Interviewer: How does this 80-residue minibinder sit on its target, a DUF4160 domain-containing protein from Chloroflexota?

Starting design: MSLREQVEEILRRMARELLRRLREEAESEDAKDEIMEEVHREMFRAAMRYYRQNGGISEEEADELISLIQQLVDAAMAAA

Target: MSPTVLRDKGYRFVIYTHDHEPAHVHVMKAENEAVVDIRPDVSLRNNYGFKSREIKDILQITEDNVEYLRDEWDRIHADE

Folding the sequences together gives this model.
Amino acid sequence: MSPTVLRDKGYRFVIYTHDHEPAHVHVMKAENEAVVDIRPDVSLRNNYGFKSREIKDILQITEDNVEYLRDEWDRIHADE
Amino acid sequence: MSLREQVEEILRRMARELLRRLREEAESEDAKDEIMEEVHREMFRAAMRYYRQNGGISEEEADELISLIQQLVDAAMAAA
Repeated sequence: MSPTVLRDKGYRFVIYTHDHEPAHVHVMKAENEAVVDIRPDVSLRNNYGFKSREIKDILQITEDNVEYLRDEWDRIHADE
Repeated sequence: MSLREQVEEILRRMARELLRRLREEAESEDAKDEIMEEVHREMFRAAMRYYRQNGGISEEEADELISLIQQLVDAAMAAA
């Protein structure tokens, strides 16, 4: 099962089984990574390499898909 | 040794170092999480850099890479 839960505009959204609360996603493109919290609100936790415009895109995509990403987080961590 | 096999060897070495750090350096669950997140990000970045330097990576190879990183990190966390 691939940890990639969403792809959009070349960004990969990844939720790992070993990730712990608070709920978040890893957003990856090329060598760059951002960590975005998705509960209770969408907010940037860390930025490793993305430019400001890319972060704006990432946060918009995250917000637009936030209910799906929260459901995926809960599904992946249901037995914890 | 193929490019994929070379990347896998790099990642397995990094996972062994993760396990060593979890056992020898982590004094709390928070410290374990910090070490895990740092090493996980380093694994992803190192692998992507290696692929970029050696002809690039397909979408399928990126999915396989992310899955392998999850497997290795999960195993290290469980063994610690």

Designer: Binder helix 2 runs from target His18 and His20 past Tyr16 to Met28 and Glu31. Helix 3 meets target Arg7 and Arg12 with acidic side chains, then covers Pro3, Val14 and Tyr16 through His18. All structures and binding changes here are computed, not measured.

Interviewer: What does the binder substitution Phe44→Tyr do?

Designer: Phe44, in helix 2, rests against target Met28. The mutant is predicted to bind better and becomes the incumbent. Tyrosine keeps that contact, reaches target Glu31 and hydrogen-bonds to the Ala30 backbone, so its hydroxyl probably anchors the ring.

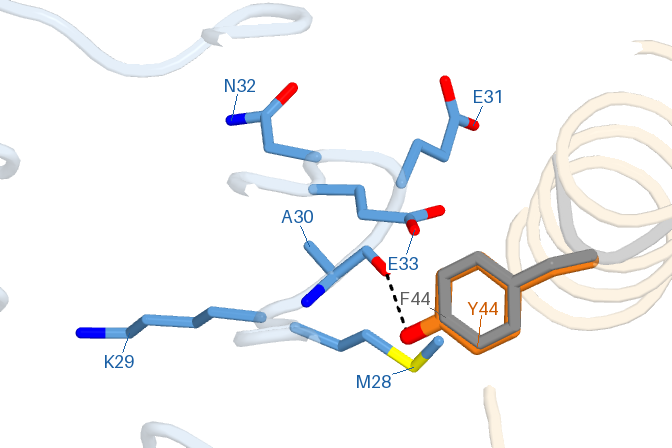
Phe44→Tyr, with the old side chain gray, the new one orange and target Met28 through Glu33 blue. Here and below, any dashes link polar atoms that lie close in one sampled model; some don't hold up in repeat predictions, and the text doesn't count them.

Interviewer: And Arg41→His/Arg45→His/Glu59→Asp?

Designer: Binder Arg41 lies against target Tyr48, binder Arg45 grazes target Glu31, and Glu59 hydrogen-bonds to the target's Arg12 backbone. This combination is predicted to bind worse. His41 adds a hydrogen bond to target Glu33, His45 settles against Glu31 and Asp59 forms a salt bridge with Arg12, none of which explains the decline.

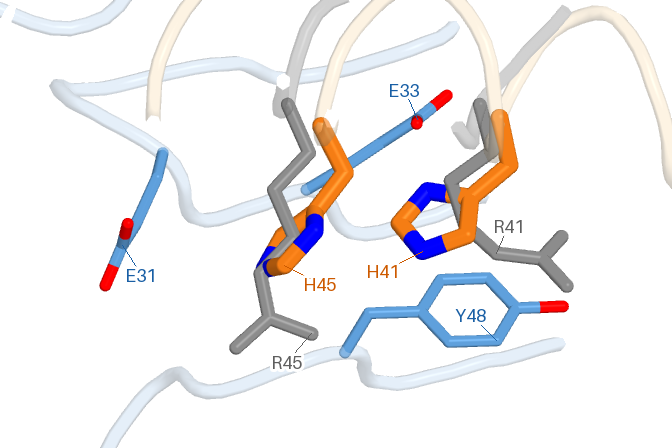
Arg41→His/Arg45→His beside target Glu31, Glu33 and Tyr48.

Interviewer: What about Gln70→Glu?

Designer: Gln70, in helix 3, contacts target Pro3, Tyr16 and Thr17, hydrogen-bonding to the Thr17 backbone. Predicted binding is far worse. Glutamate still bonds to Thr17, but binder Asp74 no longer does. A charge may be costly in this sheltered spot near another acid.

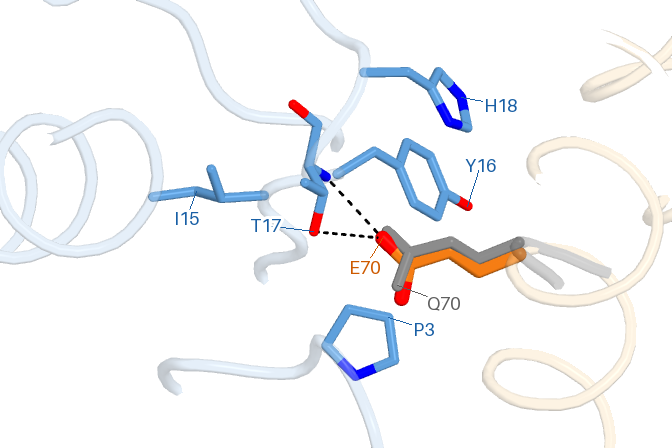
Gln70→Glu with target Pro3 and Ile15 through His18.

Interviewer: How does Asp63→Lys fare?

Designer: Asp63, in helix 3, forms salt bridges with target Arg7 and Arg12 and a hydrogen bond with Thr4. The mutant is predicted to bind far worse and cannot be placed reliably. Those arginines presumably repel lysine.

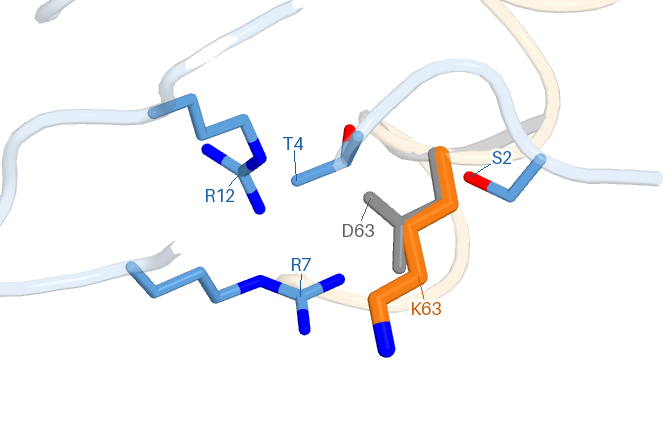
Asp63→Lys laid onto the incumbent's pose, near target Ser2, Thr4, Arg7 and Arg12.

Interviewer: What comes of Arg41→His/Arg45→His/Ala62→Val?

Designer: The arginines meet target Tyr48 and Glu31 as before, while Ala62 just brushes target Arg12. This set is predicted to bind better, and all three substitutions carry forward. His41 hydrogen-bonds to target Glu33, His45 contacts Glu31, and Val62 presses against Arg12. Valine's extra bulk may help, but it is never tested alone.

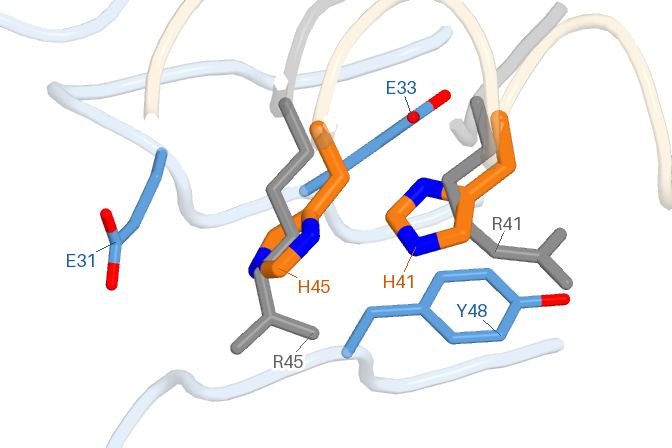
Arg41→His/Arg45→His with target Glu31, Glu33 and Tyr48.

Interviewer: And Asp33→Tyr/Asp63→Glu/Ile66→Leu?

Designer: Asp33 hydrogen-bonds to target His20, Asp63 pairs with target Arg7 and Arg12, and Ile66 nestles among target Pro3, Val14, Tyr16 and Met28. The prediction is worse binding. Tyr33 loses the hydrogen bond, Glu63 gains bonds to target Ser2 and Thr4 but releases Arg7, and Leu66 misses Val14 and Tyr16. Any of these losses could matter.

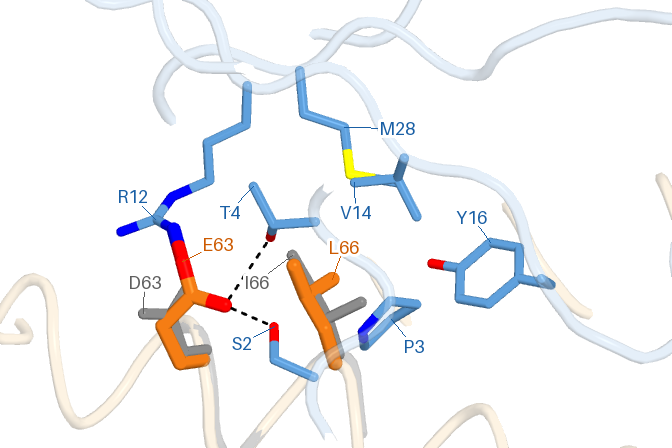
Asp63→Glu/Ile66→Leu near target Ser2, Pro3, Arg12, Val14, Tyr16 and Met28.

Interviewer: What does Gln70→Glu do in this incumbent?

Designer: Here Gln70 also hydrogen-bonds to the side chain of target Thr17. Again the mutant is predicted to bind far worse. Glutamate keeps its Thr17 bonds but leaves target Pro3, and binder His40 loses target His18 and His26. Hydrogen bonding alone seems insufficient at a site that may prefer a neutral amide.

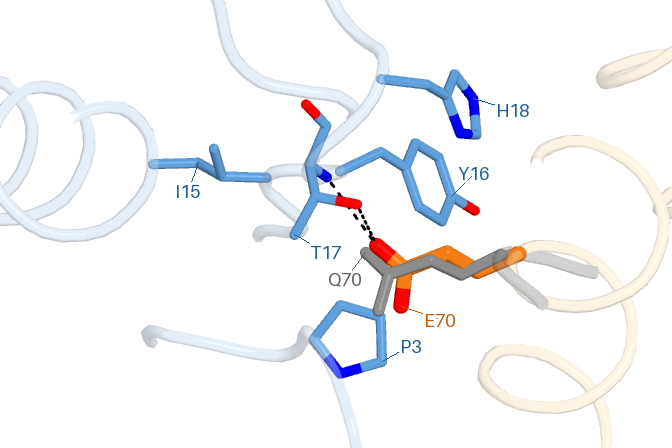
Gln70→Glu beside target Pro3, Tyr16 and Thr17.

Interviewer: How about Glu37→Asn?

Designer: Glu37, in helix 2, sits near the like charge of target Asp19. With asparagine, the design is predicted to bind worse. Asn37 finds no steady partner, and elsewhere binder His45 gains a bond to the target's Glu31 backbone while Gln70 loses one to target Thr17. The cause is unclear.

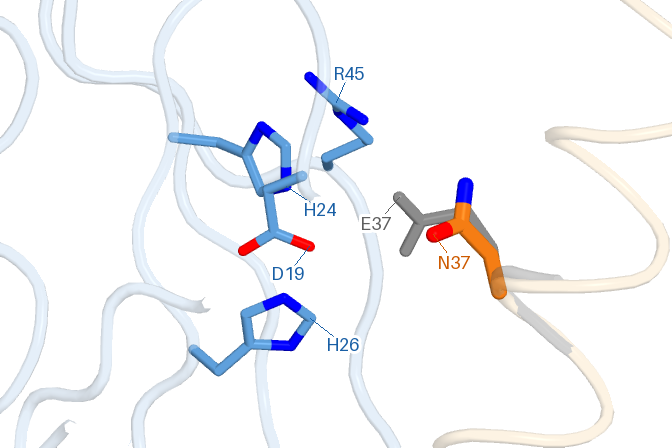
Glu37→Asn with target Asp19, His24, His26 and Arg45.

Interviewer: And Asp33→Tyr alone?

Designer: Asp33, in helix 2, both touches and hydrogen-bonds to target His20. Binding is predicted to be worse. Tyrosine keeps only the touch, and binder His40 and Gln70 also lose hydrogen bonds. The carboxylate may pin this end of the helix.

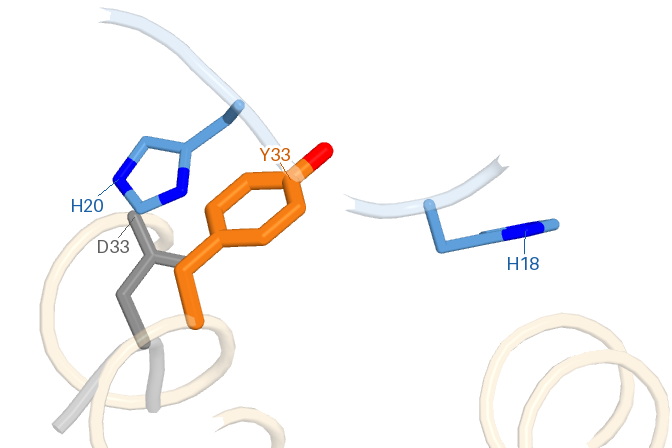
Asp33→Tyr beside target His18 and His20.

Interviewer: What happens with Glu37→Pro/Tyr44→Thr/Arg49→Gln?

Designer: Glu37 neighbors target Asp19, Tyr44 engages target Met28, Ala30 and Glu31, and Arg49 skims Glu31. This mutant is predicted to bind far worse. The new residues make glancing contacts at most, and binder Asp33 loses its bond to target His20. Proline may distort the helix and threonine is probably too short, but their effects cannot be separated.

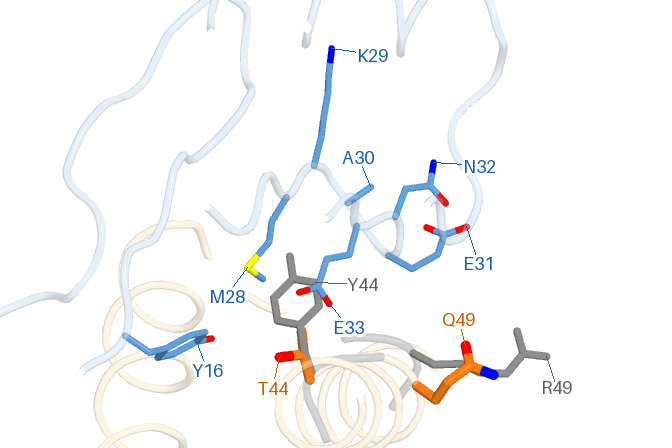
Tyr44→Thr/Arg49→Gln with target Tyr16 and Met28 through Glu33.

Interviewer: What of Asp33→Thr?

Designer: This replaces the aspartate bonded to target His20, and the design is predicted to bind far worse. Threonine touches His20 without hydrogen-bonding, while binder His40 and Gln70 lose contacts. As with tyrosine, a hydroxyl appears unable to replace the carboxylate.

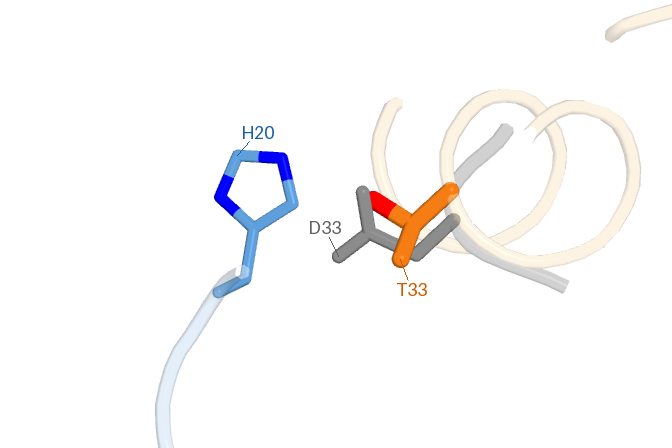
Asp33→Thr next to target His20.

Interviewer: And Asp33→Ile/Tyr44→Leu/Gln70→Val?

Designer: The original residues hydrogen-bond to target His20, Ala30 and Thr17, respectively. Far worse binding is predicted. Ile33 still touches His20 and Val70 contacts target Pro3 and Tyr16, but Leu44 hardly reaches the surface. Nonpolar side chains cannot supply those bonds, which probably contributes, though no single substitution can be blamed.

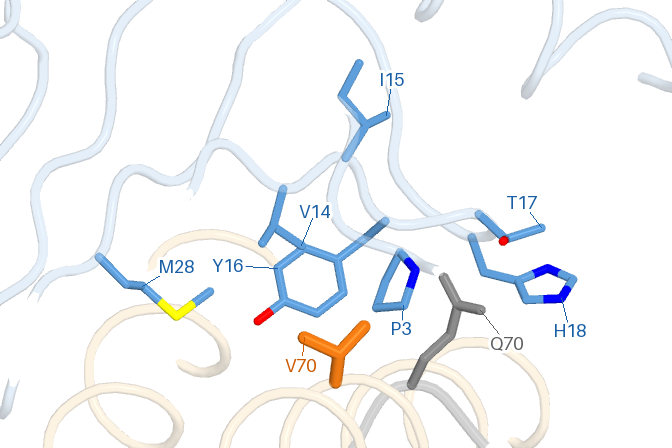
Gln70→Val among target Pro3, Val14 through His18, and Met28.

Interviewer: What does His40→Thr do?

Designer: His40, in helix 2, lies against target Tyr16 and His26 and hydrogen-bonds to His18. The mutant is predicted to bind better and takes over as incumbent. Thr40 keeps only Tyr16, while binder Asp63 gains a hydrogen bond to target Ser2. A smaller residue may let the helices settle, though the local contacts do not explain the gain.

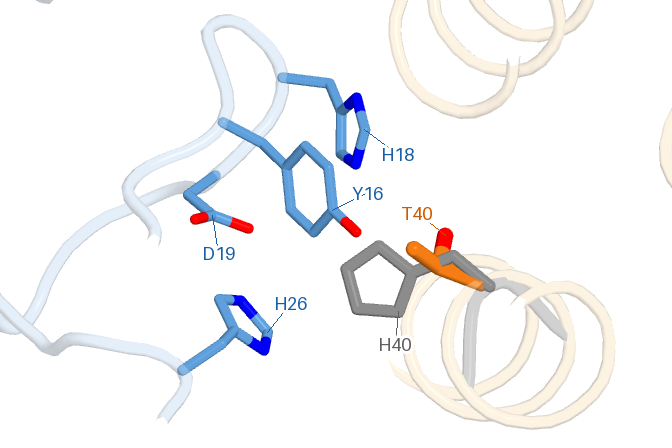
His40→Thr with target Tyr16, His18, Asp19 and His26.

Interviewer: How about Met48→Ile?

Designer: Met48, in helix 2, covers target Ala30 and Glu31. Predicted binding is about the same, so methionine stays. Isoleucine covers the same residues, suggesting that either hydrophobic shape serves.

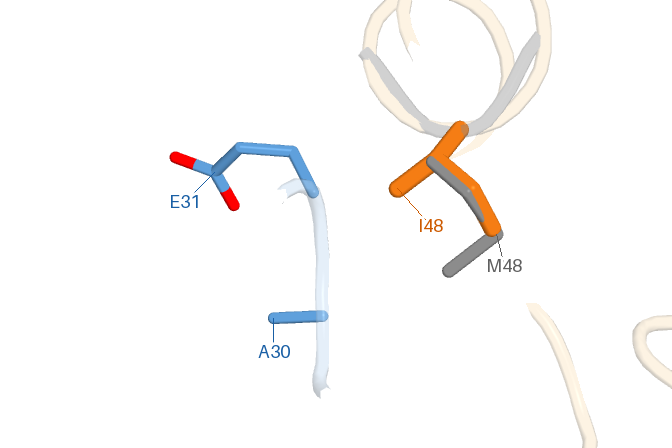
Met48→Ile beside target Ala30 and Glu31.

Interviewer: And Glu38→Gln/His41→Arg/Met48→Ile?

Designer: Glu38 has no lasting partner, His41 touches target Tyr48 and bonds to Glu33, and Met48 covers target Ala30 and Glu31. The mutant is predicted to bind about as well, and the incumbent stands. Gln38 stays free, while Arg41 and Ile48 preserve the packing. The lost Glu33 hydrogen bond seems dispensable here.

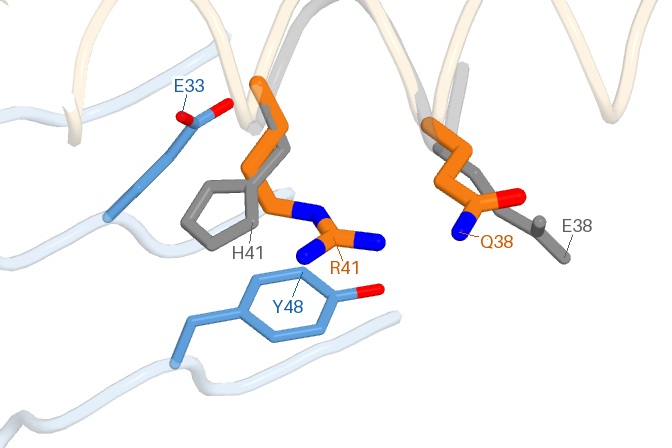
Glu38→Gln/His41→Arg with target Glu33 and Tyr48.

Interviewer: What about Glu59→Leu?

Designer: Glu59, in helix 3, holds target Arg12 through a salt bridge and a backbone hydrogen bond. Binding is predicted to be essentially unchanged, and glutamate remains. Leucine keeps only the backbone bond, so this salt bridge probably adds little.

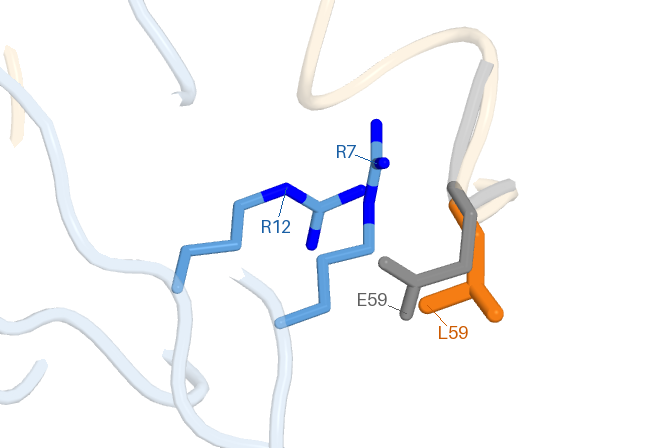
Glu59→Leu near target Arg7 and Arg12.

Interviewer: And Glu59→Arg/Ile66→Arg/Asp74→Glu?

Designer: Glu59 pairs with target Arg12, Ile66 fills the hydrophobic patch around target Val14, and Asp74 hydrogen-bonds to target Thr17 and His18. This mutant is predicted to bind far worse, with no trustworthy placement. Burying arginine and adding positive charge near Arg12 are plausible causes, but neither is isolated.

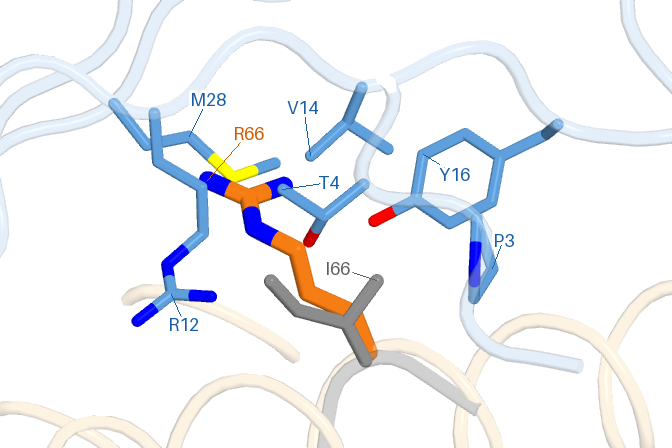
Ile66→Arg laid onto the incumbent's pose, near target Pro3, Arg12, Val14, Tyr16 and Met28.

Interviewer: Which design is best overall?

Designer: The one carrying His40→Thr/Arg41→His/Phe44→Tyr/Arg45→His/Ala62→Val. It is predicted to bind far better than the start, with a confidently modelled interface.

Its sequence is: MSLREQVEEILRRMARELLRRLREEAESEDAKDEIMEEVTHEMYHAAMRYYRQNGGISEEEVDELISLIQQLVDAAMAAA

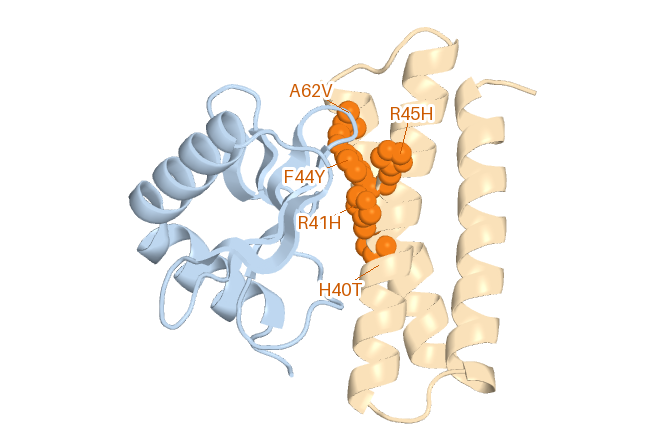
The final complex, with the target pale blue, the binder pale orange and side chains that differ from the start as orange spheres.

Interviewer: What does this target want from a binder?

Designer: On helix 3, the predictions favor aspartate at 63 facing target Arg7 and Arg12, and neutral glutamine at 70 against target Thr17. Isoleucine at 66 on the hydrophobic patch, valine at 62 and aspartate at 74 also look suitable, though that evidence comes from combined substitutions.

On helix 2, they favor aspartate at 33 for target His20, threonine over histidine at 40, and tyrosine at 44 to reach the target's Ala30 backbone. Glutamate is preferred at 37, where it pairs with target Arg45 in the final model. Binder positions 41, 48 and 59 tolerate some variation.

They disfavor positive charge at 63, an acid at 70, and replacements that give up the hydrogen bonds at 33 or 44. Proline within helix 2 and arginine at 66 are probably best avoided too.